# Nanobody design against a Paenibacillus nucleotidyltransferase domain-containing protein

Target sequence: MWKMPFDIPDRIHRRLLEVCKSSGLSNVYIFGSRARGDSTASSDIDLAVEQELPPHVKSALDDAAGFLKIDIVELPFVDNEYLLESISKDKVLFYPEK

Starting nanobody sequence: QVQLQESGGGLVQAGGSLRLSCAASGNTSNIYRTGWYRQAPGKERELVAGIKSSGIIAYADSVKGRFTISRDNAKNTVYLQMNSLKPEDTAVYYCAVLILLGASSLGSYMYWGQGTQVTVSS

In silico complex, binder last:
Amino acid sequence: MWKMPFDIPDRIHRRLLEVCKSSGLSNVYIFGSRARGDSTASSDIDLAVEQELPPHVKSALDDAAGFLKIDIVELPFVDNEYLLESISKDKVLFYPEK
Amino acid sequence: QVQLQESGGGLVQAGGSLRLSCAASGNTSNIYRTGWYRQAPGKERELVAGIKSSGIIAYADSVKGRFTISRDNAKNTVYLQMNSLKPEDTAVYYCAVLILLGASSLGSYMYWGQGTQVTVSS
């Protein structure tokens, strides 16, 4: 059985990457349970970005996530030091793919 | 706070049909998604079908083409039409809703119904 990246179903994963590409994004990170490897099939997709995204890009990412909930954290707007530390500790590059 | 009322389960012959209903009441304005899950004895609970507030729908591979999820927003009710039922579909079926708190997606709750038994005899 092949391991899916971040335990995200392949169709959802490809759609998310296409939105990132078509929107010209960079330095998109995944964090939380899917980055740590302790996710379940119903776990949220937690993304962190280093800039504010336009509303239409956030909407496209939400649509691409299908049935799953996607959380998008815009790091410049986070003022909770513990959340920033947790994200920094967990985060893995999501887009561009390595 | 949200309360869920499931109905429509029962005993049916293989090849038959059932329609499950999940009526939501209470503070329903922030429901982000509604899902039907099932759990057979000795197995883990699995997603069967789900619908987001946006209208995006997902199905488990094992039910694609046989089950249809739909929503009536006026009644705050989500339906699961189950056709061509097989003995393998026998399980307790649970309705669950994900409630989004506020505008941020970081705060959310999952509320579960009590379940309804579906039994498919051969």

The site on this nucleotidyltransferase domain-containing protein centres on a loop, Gly66 to Lys69. Before it lies a helix bearing Asp62 and Asp63, and after it a strand running from Ile70 to Val73. The nanobody meets it with its three binding loops, CDR1 to CDR3, and framework residue Leu47.

Plausible as they may seem, all structures and binding effects here are computed, not measured. Each design is made from, and compared with, the best one so far, called the baseline.

## The binding loops around target Asp62 to Lys69

Design 1. What does Y32K + R33D + I56N do? Binder Tyr32 hydrogen-bonds to target Asp62 and rests against Lys69, Arg33 contacts target Phe67 and bonds to its backbone, and Ile56 lies against target Asp63 and Gly66.

Result: The design scores below the baseline and has no reliable pose. Placing Asp33 near an acidic helix may contribute, but the three effects cannot be separated.

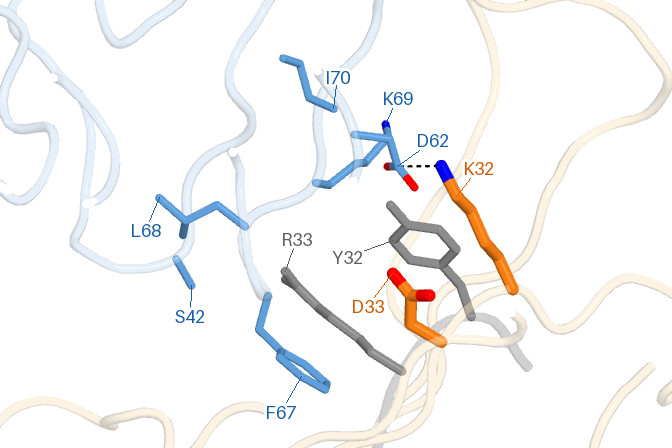
Y32K + R33D near target Asp62, Phe67 and Lys69, with old side chains gray, new ones orange and target residues blue. In every panel, a dashed line is a polar contact in that particular model; the text follows the consensus of the predictions, so the two can differ.

Design 2. How does Y109K + M110T fare? Neither original CDR3 residue is in steady contact with the target.

Result: It is superior by the score and becomes the baseline. The new residues make no steady contact either, and binder Ser108 loses its contact with target Lys69. The contacts do not explain the gain.

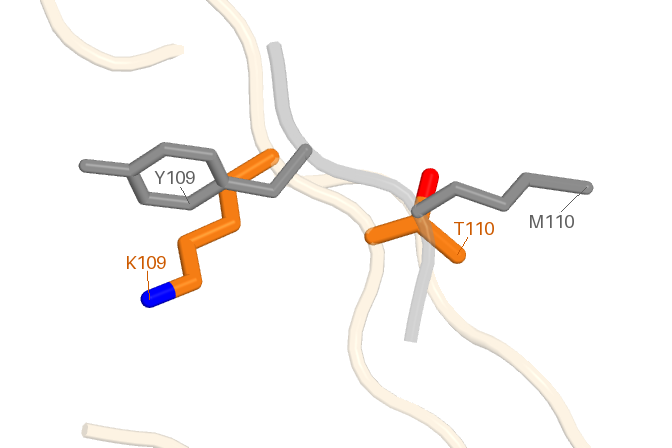
Y109K + M110T, with no target residue close enough to draw.

Design 3. What follows from I51M + S54A? In CDR2, Ile51 grazes target Phe67, and Ser54 just reaches target Asp62 and Asp63.

Result: The modelled interaction gets much weaker, and the binder's placement is uncertain. One or both original residues may help shape CDR2.

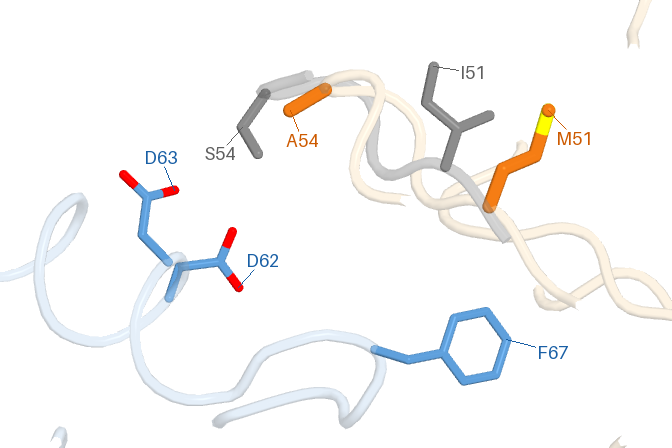
I51M + S54A near target Asp62, Asp63 and Phe67.

Design 4. What about I51L + S54Y + L98W? It changes the same lightly touching pair, along with binder Leu98, which leans on target Lys69.

Result: This design is far inferior by the score, with no dependable pose. The two large rings might crowd the interface, though neither is tested alone.

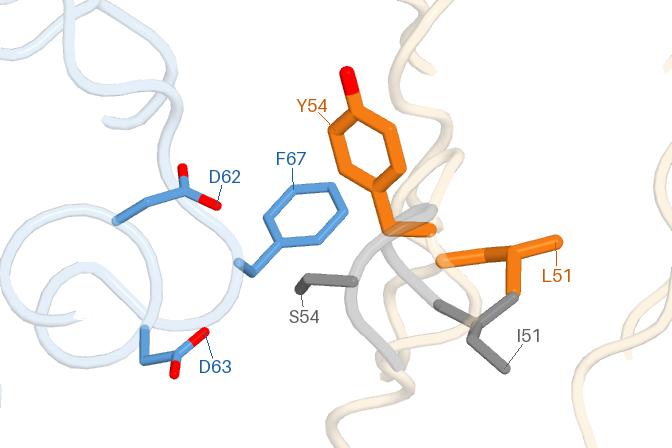
I51L + S54Y near target Asp62, Asp63 and Phe67.

Design 5. How does R33Y + L100E + S105K compare? Binder Arg33 holds target Phe67, and Leu100 brushes target Lys69. Binder Ser105 hydrogen-bonds to target Asp71 and, through its own backbone, to Lys69.

Result: It scores far below the baseline, and no trustworthy pose emerges. The new charges look complementary to target Lys69 and Asp71, but may not make up for disturbed hydrogen bonds.

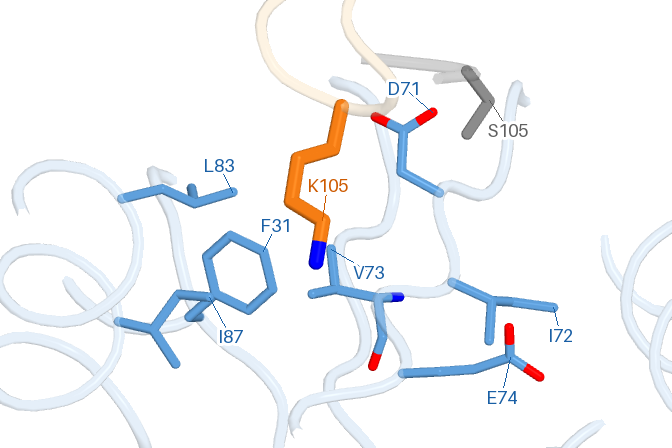
S105K overlaid on the baseline pose, near target Asp71, Val73, Glu74 and Leu83.

## CDR1 and its neighbours at the target loop

Design 6. What happens with G35R? Binder Gly35 makes only marginal contact with target Phe67.

Result: The modelled interaction becomes far weaker, without a settled pose. Glycine has no side chain, so it probably leaves room for the Phe67 ring that arginine would take up.

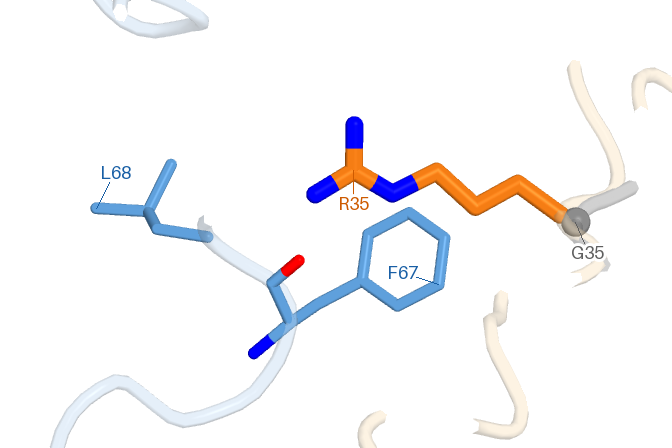
G35R overlaid on the baseline pose, near target Phe67 and Leu68.

Design 7. What is the effect of Y32W? In the baseline, binder Tyr32 lies against target Asp62 and Lys69 and hydrogen-bonds to Asp62.

Result: The design scores far below the baseline and cannot be placed reliably. Tryptophan is also aromatic, but is larger and lacks the hydroxyl, which suggests that tyrosine's size, hydrogen bond or both matter.

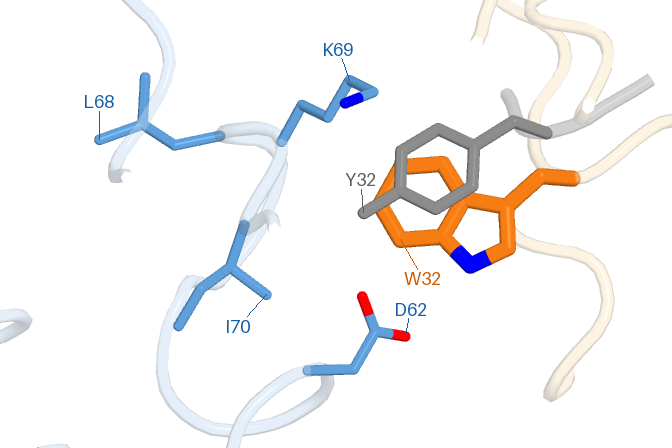
Y32W near target Asp62, Leu68, Lys69 and Ile70.

Design 8. Where does G35P land? It puts proline in place of the binder glycine that skims target Phe67.

Result: It is far inferior by the score, with an uncertain pose. Like arginine, proline may intrude on Phe67, and it could also distort the backbone.

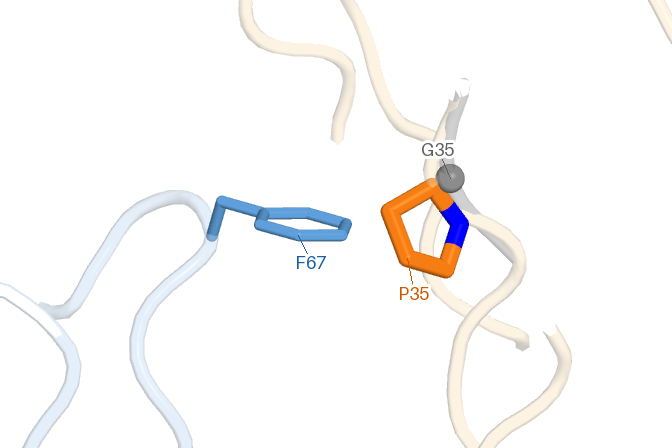
G35P overlaid on the baseline pose, near target Phe67.

Design 9. What comes of Y32Q + K52S + I56H? Binder Lys52 forms a salt bridge with target Asp62, touches Phe67, and hydrogen-bonds to the backbones of Asp62, Gly66 and Leu68. Binder Tyr32 contacts target Asp62 and Lys69, while Ile56 contacts target Asp63 and Gly66.

Result: The modelled interaction gets much weaker, leaving no credible pose. Losing the lysine's bonds is a plausible cause, but the other substitutions may share the blame.

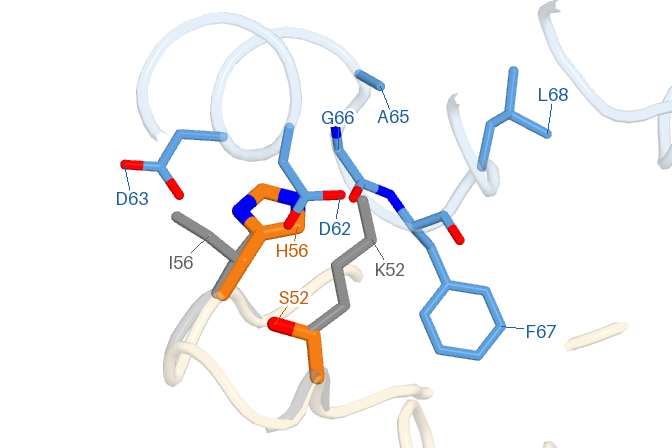
K52S + I56H overlaid on the baseline pose, near target Asp62, Asp63, Gly66 and Phe67.

## The rim of the interface and beyond

Design 10. How does N30R + I99V score? Neither binder Asn30 in CDR1 nor Ile99 in CDR3 touches the target consistently.

Result: It scores about level with the baseline and is not kept. The new residues also lack steady contacts. Binder Leu100 now settles against target Lys69, with no evident net benefit.

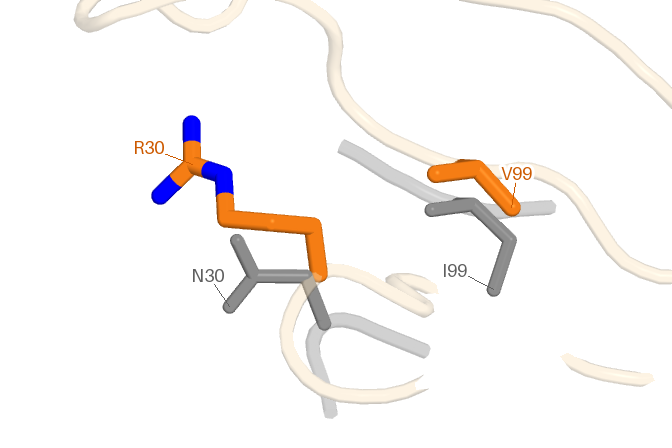
N30R + I99V, with no target residue close enough to draw.

Design 11. What does G50D + I51T + S105D do? Binder Gly50 and Ile51 graze target Phe67, and Ser105 bonds to target Lys69 and Asp71.

Result: The design is far inferior by the score, and its pose is unresolved. One new aspartate could crowd the Phe67 ring and the other repel Asp71, though neither effect is isolated.

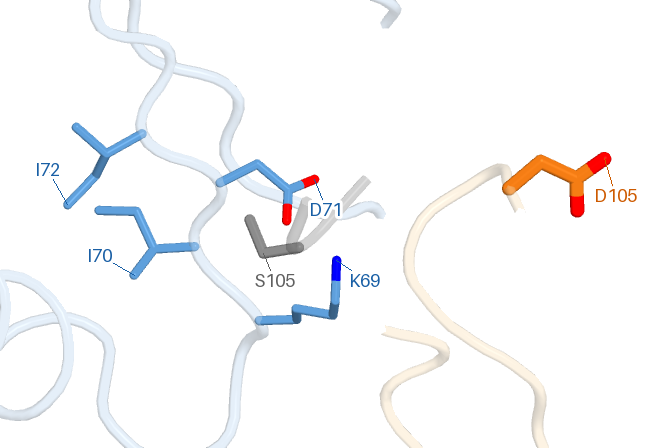
S105D overlaid on the baseline pose, near target Lys69, Ile70, Asp71 and Ile72.

Design 12. What happens with T28I + N30R + I99V? None of the three original binder residues has a lasting target contact.

Result: It scores above the baseline, and all three substitutions are carried forward. They add no steady contacts. Comparison with design 10 points to T28I, at least alongside the other two, though the reason is unclear.

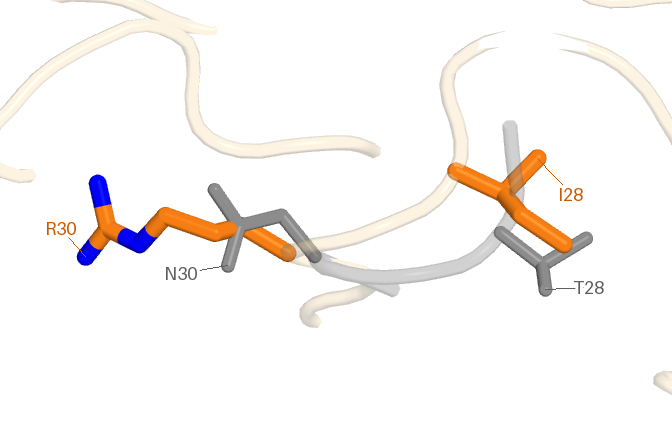
T28I + N30R, with no target residue close enough to draw.

Design 13. How does G107D fare? Binder Gly107 has no steady target contact, but follows Leu106, which rests on target Asp71 and Val73.

Result: The modelled interaction gets much stronger, making this the baseline. Asp107 has no steady contact either. It may favor a useful CDR3 shape, being less flexible than glycine, but the contacts offer no explanation.

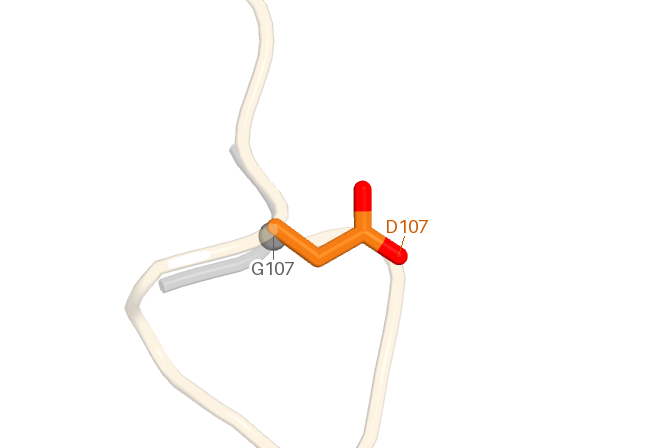
G107D, with no target residue close enough to draw.

## Side chains facing target Asp62 and Lys69

Design 14. What follows from S54H + L100E? Binder Ser54 lightly touches target Asp62 and Asp63, as Leu100 does target Lys69.

Result: It scores far below the baseline. His54 meets target Asp62 and hydrogen-bonds to it, and Glu100 lies against target Lys69 in a salt bridge, but binder Tyr32 loses its packing against Asp62. The new polar pairs may not repay the cost of shedding water and disturbing Tyr32.

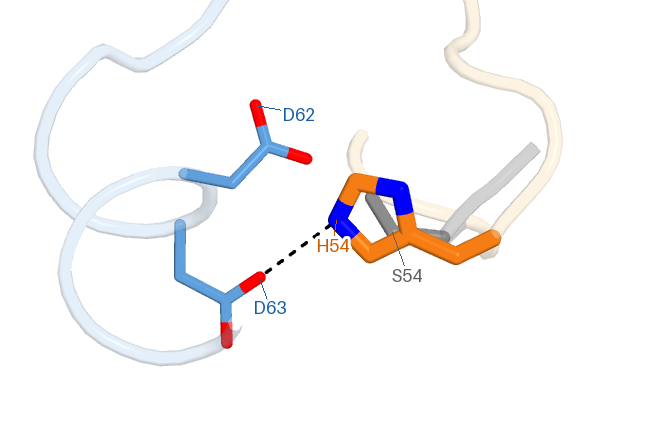
S54H near target Asp62 and Asp63.

Design 15. What is the effect of L98A? Binder Leu98 sits against target Lys69.

Result: The design is far inferior by the score and lacks a reliable pose. Alanine is probably too short to support the hydrocarbon stretch of the lysine side chain.

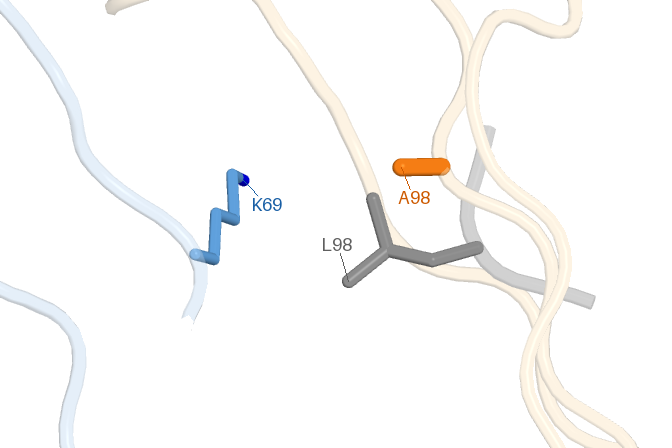
L98A near target Lys69.

Design 16. How does K52L compare? Binder Lys52 pairs with target Asp62, bonds to the backbones of Asp62, Gly66 and Leu68, and lies against Gly66 and Phe67.

Result: The modelled interaction is much weaker, with no convincing pose. Leucine, like serine in design 9, lacks the charged amino group that seems necessary among these target oxygens.

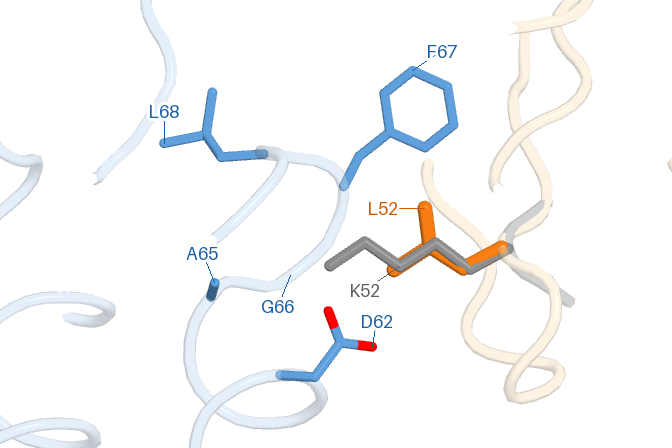
K52L overlaid on the baseline pose, near target Asp62, Gly66, Phe67 and Leu68.

## The whole interface

The best is design 13, which scores far above the start and carries T28I + N30R + I99V + G107D + Y109K + M110T.

Final sequence: QVQLQESGGGLVQAGGSLRLSCAASGNISRIYRTGWYRQAPGKERELVAGIKSSGIIAYADSVKGRFTISRDNAKNTVYLQMNSLKPEDTAVYYCAVLVLLGASSLDSKTYWGQGTQVTVSS

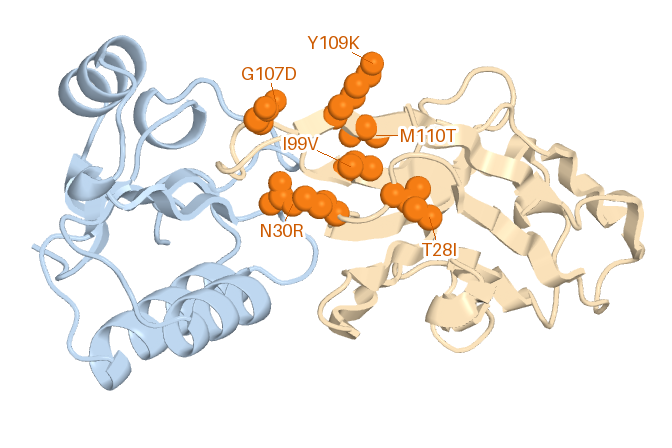
The final complex, with the target pale blue, the binder pale orange and side chains that differ from the start as orange spheres.

Its interface is confidently predicted. Facing target Asp62, the predictions favor the positive charge of binder Lys52, which also bonds to the loop backbone, and the ring and hydroxyl of Tyr32, which here also bonds to the backbone of target Ile70. Around target Phe67 they favor keeping binder Arg33, Leu47 and Ala58, with glycine at 35. Nonpolar binder side chains cover much of the rest: Ile56 on target Asp63 and Gly66, Leu98 on Lys69, and Leu106 on Asp71, Val73 and Leu83. The binder's small, polar Ser105 bonds to target Lys69 and Asp71. Of these binder residues, only Tyr32, Gly35, Lys52 and Leu98 are backed by single substitutions.

The predictions disfavor filling the space beside target Phe67, enlarging binder Tyr32, shortening Leu98 or neutralizing Lys52, and an added salt bridge is no guarantee of a gain. They favor preserving the contacting residues and varying loop positions without steady target contact, most clearly by placing aspartate at binder position 107.